Substitutions in a minibinder against an ART-PolyVal-like domain-containing protein

The target is an ART-PolyVal-like domain-containing protein from Bacteroidota.

Target sequence: MNTQISISDTVFYHGTNANFDNFDISMRGSNTEWSNTVHGFFFADKIENALLFGERIIKARLSLKNPIDLRLESIFSIQSQASTIWEILTGEILSNEEALYTLNEEIGLGELGELRDALDTEDANAILVEKGYDGILSSLGNEQIEYIVFSVNQIEQLAN

Starting binder sequence: RRGDYRKPLQLAQLQQELRFFAGRIDEYFPRYQELKRMEASGDFDDADRKELERVAKRLEKFIDSYFATLAEYEAAR

Predicted starting complex, target first:
Amino acid sequence: MNTQISISDTVFYHGTNANFDNFDISMRGSNTEWSNTVHGFFFADKIENALLFGERIIKARLSLKNPIDLRLESIFSIQSQASTIWEILTGEILSNEEALYTLNEEIGLGELGELRDALDTEDANAILVEKGYDGILSSLGNEQIEYIVFSVNQIEQLAN
Amino acid sequence: RRGDYRKPLQLAQLQQELRFFAGRIDEYFPRYQELKRMEASGDFDDADRKELERVAKRLEKFIDSYFATLAEYEAAR
């Protein structure tokens, strides 16, 4: 329904080499190359970016109302999500203001790798869901965006 | 690592990290230069010295991170 649309009328594309008729969250971990689906399914707003993931293209509309922005620059600049990111990294709860400050003070190469590793876990996904996030924005490089939804209920598959 | 689903994006991810660290270096380097000039001129109190130590340590960390990431990028190319 229309109340579920956060990213309005954009058509999104899912690229895959997997052979399936419908998105099914039980497919998480069904392919070792897909173990990273701990968060869900990935979409691009341009076909050429979806082709990075496979030659089969599935069109969809997404209900994505409250994504966390995990593009690298956004992690270190957006205050409203910083407490959640710090909790995922350390288990410690700080205010958003304190967390943003501390992220900028403490994170280097080793900690950046640890942050990425912590963000790509089932524990991280559970925290994101508990905080009310329903997806992730991440970077595909070259200023392109990868859109991740946590549930198949957020995906309206379109006819090809 | 970056996860198996992200293998086609490995080089793009490393490039993004290079830009991030370069941006941090660009952010901190002007303040570092300013503090070094203040130290040389004698216009430099204890608070300034503490700030210089912090900024220098962060700048070194970002520079080391940049070149470690560059080495990883070149190895993956």

Every structure and every judgment of binding here comes from prediction, and none from measurement.

The first variant puts R2D in the binder's N-terminal loop. The starting design has no reliable placement on the target, so Arg2 has no assignable partners. It seems from the prediction that R2D is inconsequential for binding. Asp2 makes no lasting contact with the target, which may be why reversing the charge matters little. The starting sequence remains the working design.

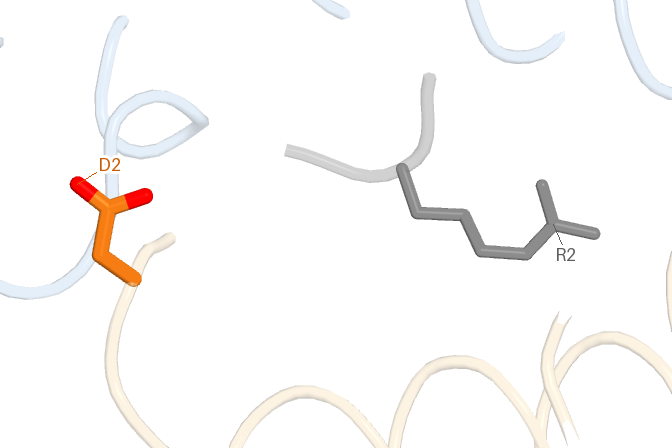
R2D, with the old binder overlaid on the new pose, the old side chain gray and the new one orange; target residues, blue elsewhere, are too distant to draw. Each close-up shows one of several predicted models, with close polar atoms joined by dashes; the discussion ignores those that don't recur across predictions.

K61Y replaces Lys61 in the binder's second helix, whose partners are also unknown. This binder is predicted to bind more weakly than the working design and is set aside. Tyrosine exchanges a flexible positive side chain for an aromatic ring, but the complex is too uncertain to show why that hurts.

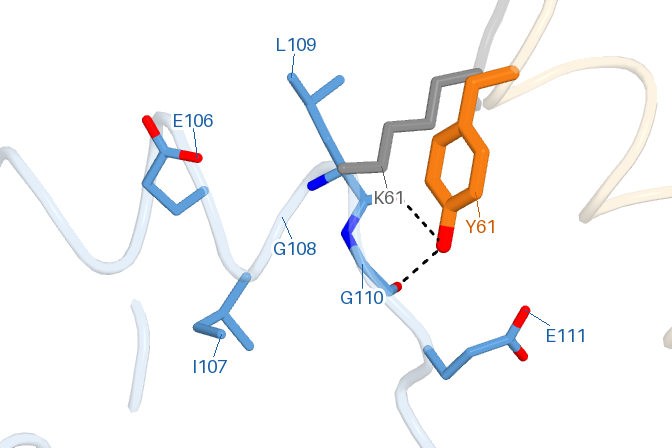
K61Y, with the target stretch from Glu106 to Glu111.

E17R+A68L reverses the charge of Glu17 in the binder's first helix and enlarges Ala68 in the second, neither of which has defined contacts. The modeled complex suggests that the pair loosens binding. The variant has no dependable placement either, and the loss cannot be assigned to one substitution.

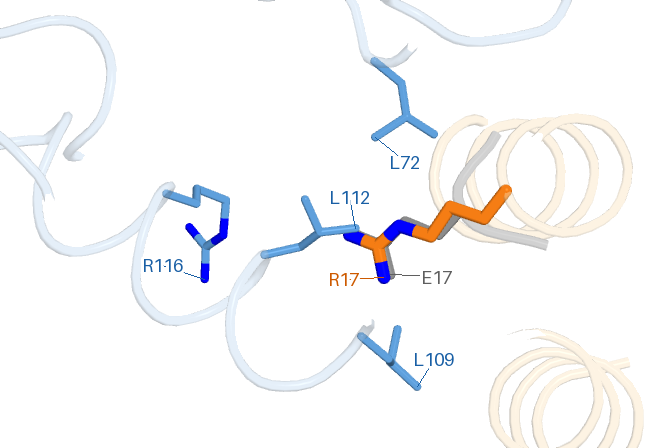
E17R, with target Leu72, Leu109, Leu112 and Arg116.

E17G+R54D changes binder Glu17 again, along with Arg54 in the second helix, still without known partners. All told, this variant is expected to bind more weakly. No trustworthy contacts emerge to explain it, although glycine and aspartate both form helices poorly and might destabilize the binder.

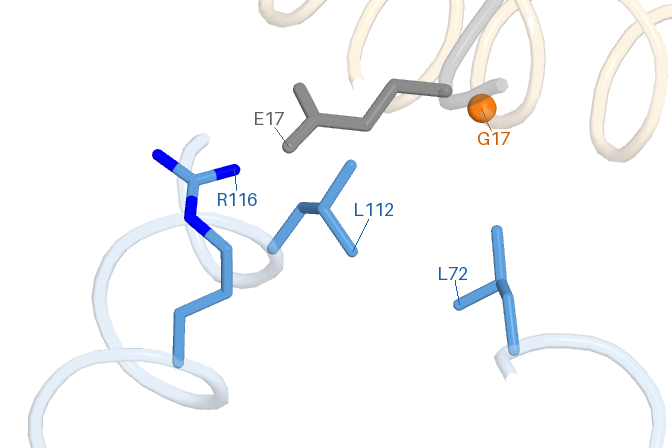
E17G, with target Leu72, Leu112 and Arg116.

D4P replaces Asp4, a binder loop residue with undetermined contacts. With the working design as the baseline, D4P leaves predicted affinity about level. The binder's placement stays unresolved, so restricting the backbone at this position appears to offer little.

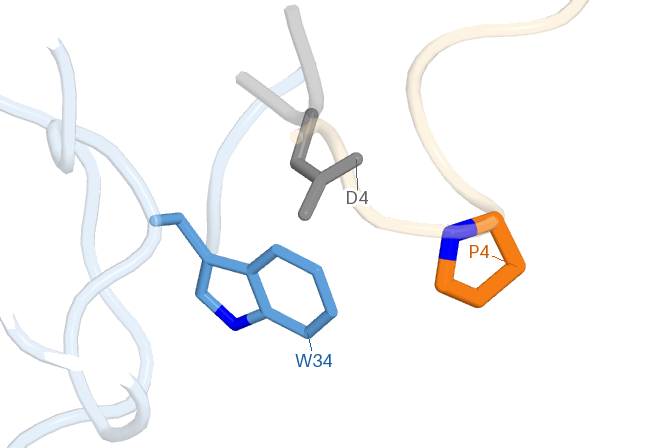
D4P near target Trp34, with the old binder overlaid on the new pose.

K7H alters Lys7, early in the binder's first helix and likewise without assigned partners. In the working design, it seems to make little difference to computed binding. His7 finds no consistent partner on the target, which fits that result, and Lys7 stays.

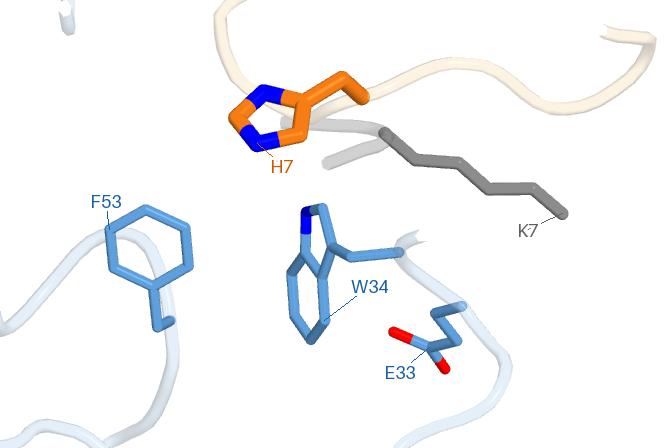
K7H, with target Glu33, Trp34 and Phe53.

K61L returns to binder Lys61, whose contacts remain undefined. On evaluation, this binder is predicted to bind more weakly than the working design. Its placement is unreliable, but since both leucine and tyrosine lose ground here, the charge or flexibility of lysine may be useful.

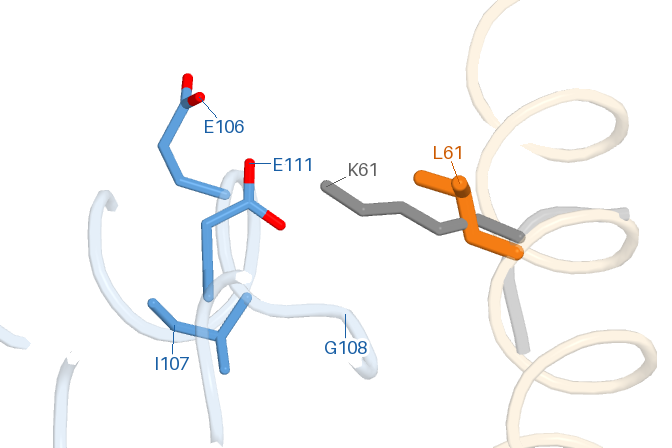
K61L, with target Glu106, Ile107, Gly108 and Glu111.

R6P replaces Arg6, the loop residue just before the binder's first helix, for which no contacts can be assigned. The modeled complex suggests that R6P tightens binding, and it enters the working design. The binder now has a credible placement, with Pro6 resting against target Trp34, Leu52 and Phe53. A compact nonpolar ring probably suits this hydrophobic patch better than a long charged side chain, and proline may also steady the entry into the helix.

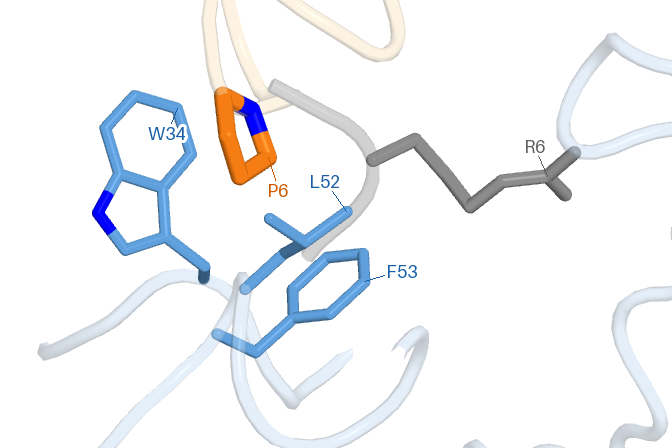
R6P beside target Trp34, Leu52 and Phe53, with the old binder overlaid on the new pose.

F20L shrinks Phe20 in the binder's first helix, which lies against target Leu72, Glu73 and Phe76. All told, the variant is predicted to bind about as before, and Phe20 is retained. Leu20 keeps target Leu72 and Phe76 but loses Glu73. Binder Phe21 gains contact with target Gly108 and Leu109, while binder Lys61 leaves Leu109 for a hydrogen bond to the target's Glu106 backbone. Leucine seems to preserve enough hydrophobic contact, perhaps helped by these shifts.

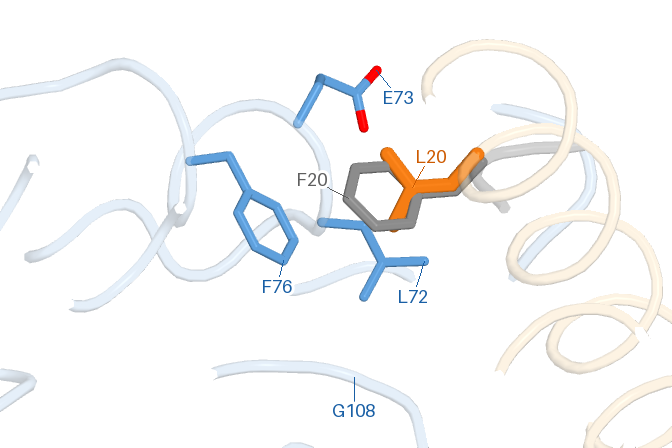
F20L, with target Leu72, Glu73, Phe76 and Gly108.

D4R+Y5I changes two binder loop residues. Asp4 only grazes target Trp34, while Tyr5 lies on target Leu140 and hydrogen bonds to Glu146. Predicted affinity stays near the working design's baseline, and neither substitution is kept. Arg4 forms a backbone-to-backbone hydrogen bond with target Ser35, and Ile5 just brushes Trp34. The new bond may offset the lost tyrosine contacts, though it does not involve the arginine side chain.

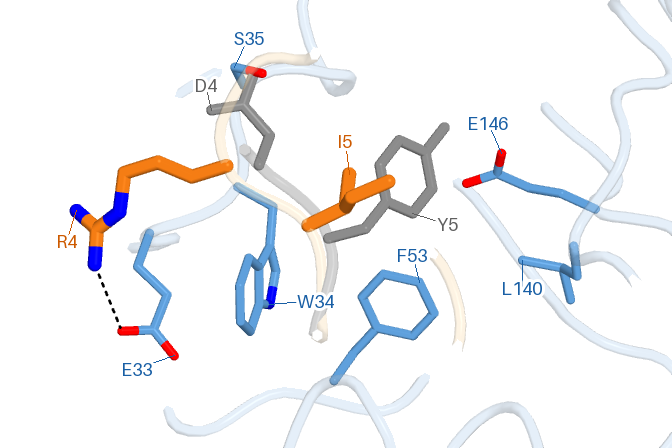
D4R+Y5I, with target Trp34, Ser35, Leu140 and Glu146 among the residues drawn.

L9V+R58N alters both binder helices. Leu9 contacts target Leu52, Phe53 and Leu140, and Arg58 forms a salt bridge with target Glu105. It seems that the pair is favorable to predicted binding, and both are carried forward. Val9 touches only Leu140, and Asn58 hydrogen bonds to Glu105. Shorter side chains might let the helices seat more comfortably, but the contacts do not explain the gain, and neither substitution can take sole credit.

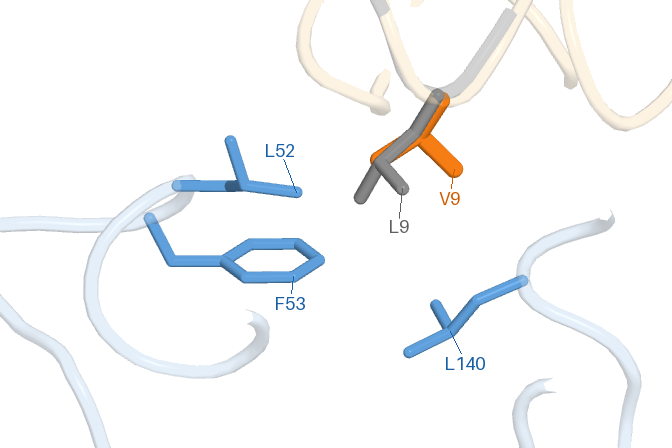
L9V, with target Leu52, Phe53 and Leu140.

R1K replaces the binder's first residue, Arg1, which is in marginal contact with target Asp120. This binder is computed to bind about as strongly as the working design and is not adopted. Lys1 makes a salt bridge with Asp120, but an ion pair at a presumably mobile chain end may be worth little.

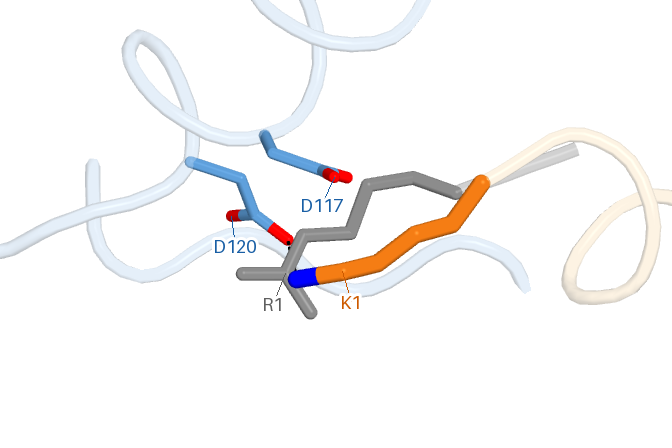
R1K, with target Asp117 and Asp120.

R1Q+K61R changes the same lightly engaged Arg1 together with binder Lys61, which here hydrogen bonds to the backbone of target Glu105 and Glu106 and lies against Gly108. The modeled complex suggests essentially unchanged binding, so the working design stands. Gln1 hydrogen bonds to target Asp120, while Arg61 skims target Glu105, Ile107, Gly108, Leu109 and Glu111. Positive charge near these glutamates may matter more than particular bonds, which would fit the losses with tyrosine and leucine.

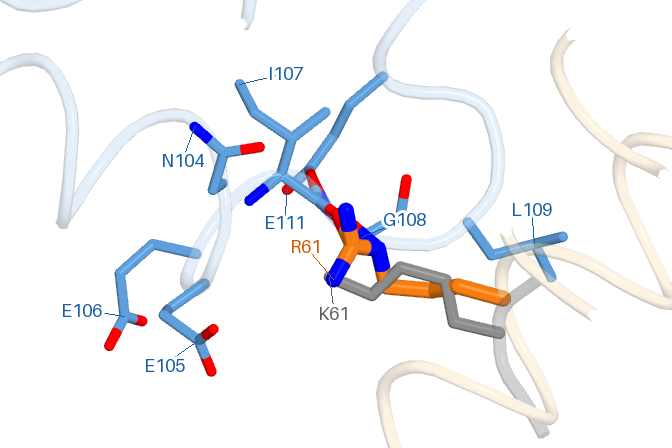
K61R, with target Asn104 through Leu109 and Glu111.

A12G removes the methyl group of Ala12 in the binder's first helix, which sits against target Gly141. All told, the variant is expected to bind no differently, and Ala12 stays. Gly12 has only glancing contact with target Gly141 and Asn142, suggesting that the methyl contributes little.

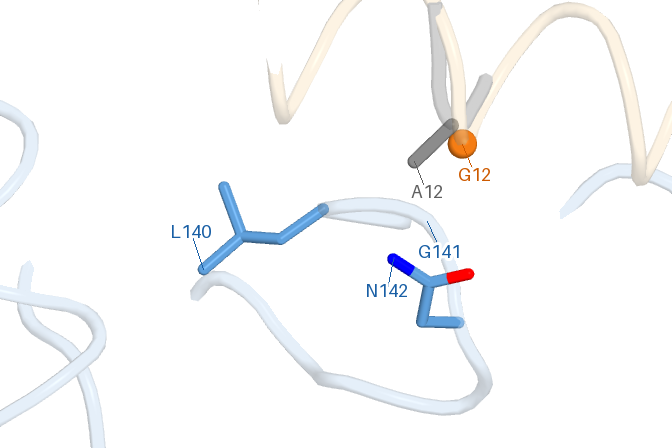
A12G, with target Leu140, Gly141 and Asn142.

Y5V+P6H replaces neighbors in the binder's loop. Tyr5 now contacts target Phe53, Leu140 and Glu146, with a hydrogen bond to the last, and Pro6 meets target Leu52 and Phe53. With the working design as the baseline, the pair sharply lowers predicted affinity and is dropped. The binder no longer has a reliable placement. Losing Pro6 is the likelier cause, since R6P helps alone and Tyr5 is replaceable in D4R+Y5I, but this variant does not separate the two.

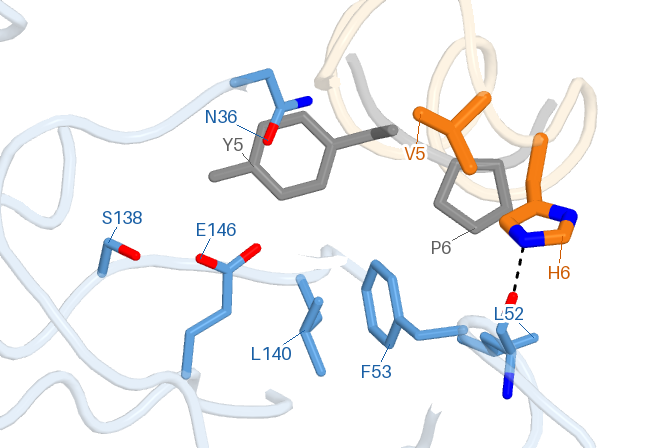
Y5V+P6H, with target Leu52, Phe53, Leu140 and Glu146 among the residues drawn.

F62A removes the ring of Phe62 in the binder's second helix, which only brushes target Asn104 and Ile107. In the prediction, F62A seems highly favorable to binding, and it joins the working design. Ala62 itself scarcely reaches target Leu109. Elsewhere, binder Gln16, Glu17 and Phe20 gain packing against target Leu72, Leu112 and Gly108, respectively, while binder Lys61 loses its packing against Gly108. The bulky ring may have been keeping the first helix from settling onto the target.

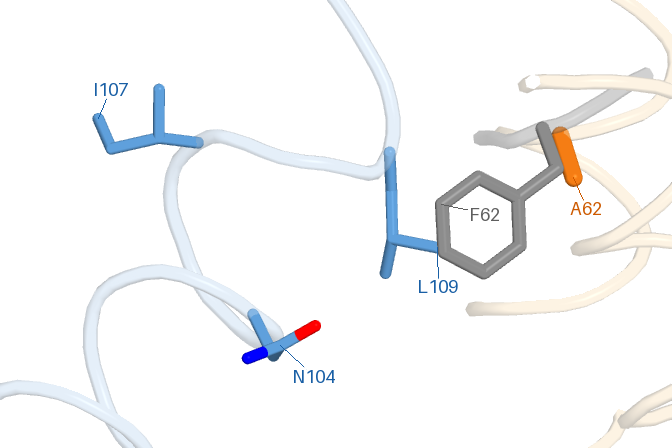
F62A, with target Asn104, Ile107 and Leu109.

F20M+R54W replaces binder Phe20, now against target Leu72, Phe76 and Gly108, and binder Arg54, which forms a salt bridge with target Glu105. This binder is predicted to bind far more weakly than the working design and is discarded. Met20 contacts target Leu72, Phe76 and Leu112, and Trp54 lies against Glu105 and hydrogen bonds to it. Binder Tyr5 loses target Leu140, and binder Arg24 and Tyr28 lose their respective hydrogen bonds to the target's Gly108 backbone and Glu105. Trading an ion pair for a bulky ring may disturb the wider interface, though the flexible methionine could also contribute.

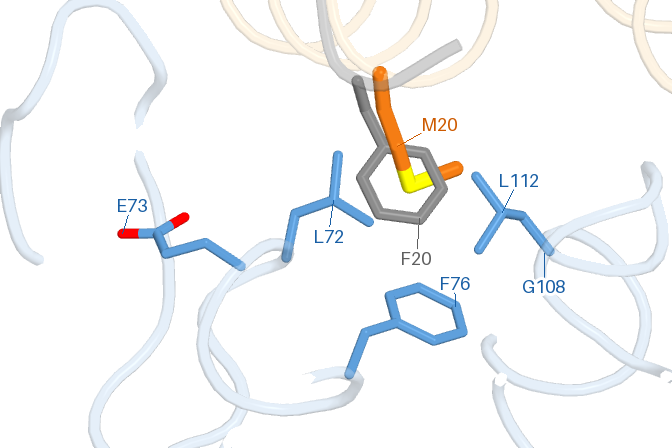
F20M, with target Leu72, Glu73, Phe76, Gly108 and Leu112.

V9I enlarges binder Val9, which touches target Leu140. The modeled complex suggests that V9I does not appreciably change binding, so Val9 stays. Ile9 reaches target Leu52 and Phe53 as well as Leu140, as Leu9 does. The extra reach appears to add little, perhaps because binder Pro6 already covers those two residues.

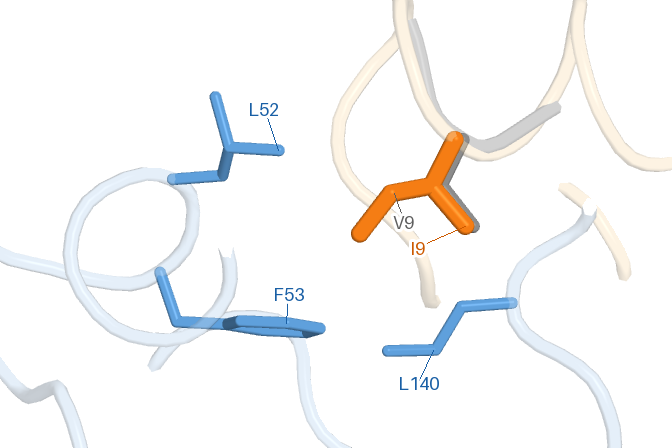
V9I, with target Leu52, Phe53 and Leu140.

The best design overall carries R6P+L9V+R58N+F62A. It is predicted to bind far better than the starting design, and its interface is modeled with confidence.

Final binder sequence: RRGDYPKPVQLAQLQQELRFFAGRIDEYFPRYQELKRMEASGDFDDADRKELERVAKNLEKAIDSYFATLAEYEAAR

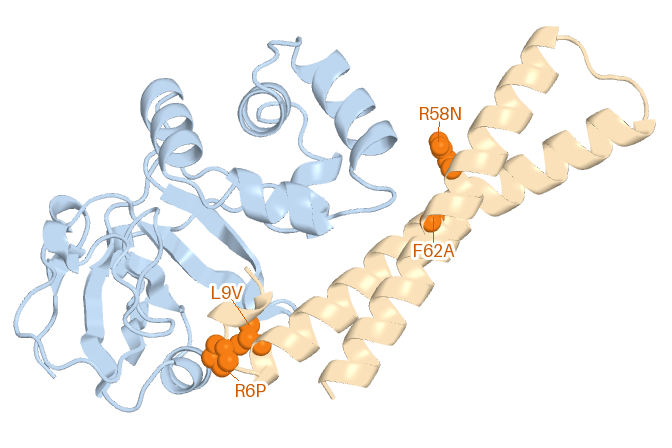
The final complex, with the target pale blue, the binder pale orange and side chains that differ from the start as orange spheres.

The predictions favor a binder that covers two hydrophobic areas of this target. At the first, binder Pro6 meets target Trp34, Leu52 and Phe53, while binder Tyr5 and Val9 cover target Leu140. Proline at position 6 has the clearest support, and valine or isoleucine serves at position 9. At the second, binder Phe20 meets target Leu72, Phe76 and Gly108, and binder Phe21 meets target Leu109, Gly110 and Leu112. Leucine is tolerated at position 20.

Polar contacts surround these areas in the model. Binder Gln13 and Gln16 hydrogen bond to target Ser139, binder Glu17 pairs with target Arg116, and binder Arg24 and Ser65 bond to the target backbone at Gly108 and Leu109. Target Glu105 is held by binder Tyr28, Arg54 and Asn58. None of these binder residues is varied alone, so their individual worth is uncertain.

The predictions also favor a small side chain at binder position 62 and a positive one at 61, while added polar contacts at position 1 bring no evident gain. They argue against a bulky ring at 62, against tyrosine or leucine at 61 and, on the evidence of paired substitutions, against giving up Pro6, Glu17 or Arg54.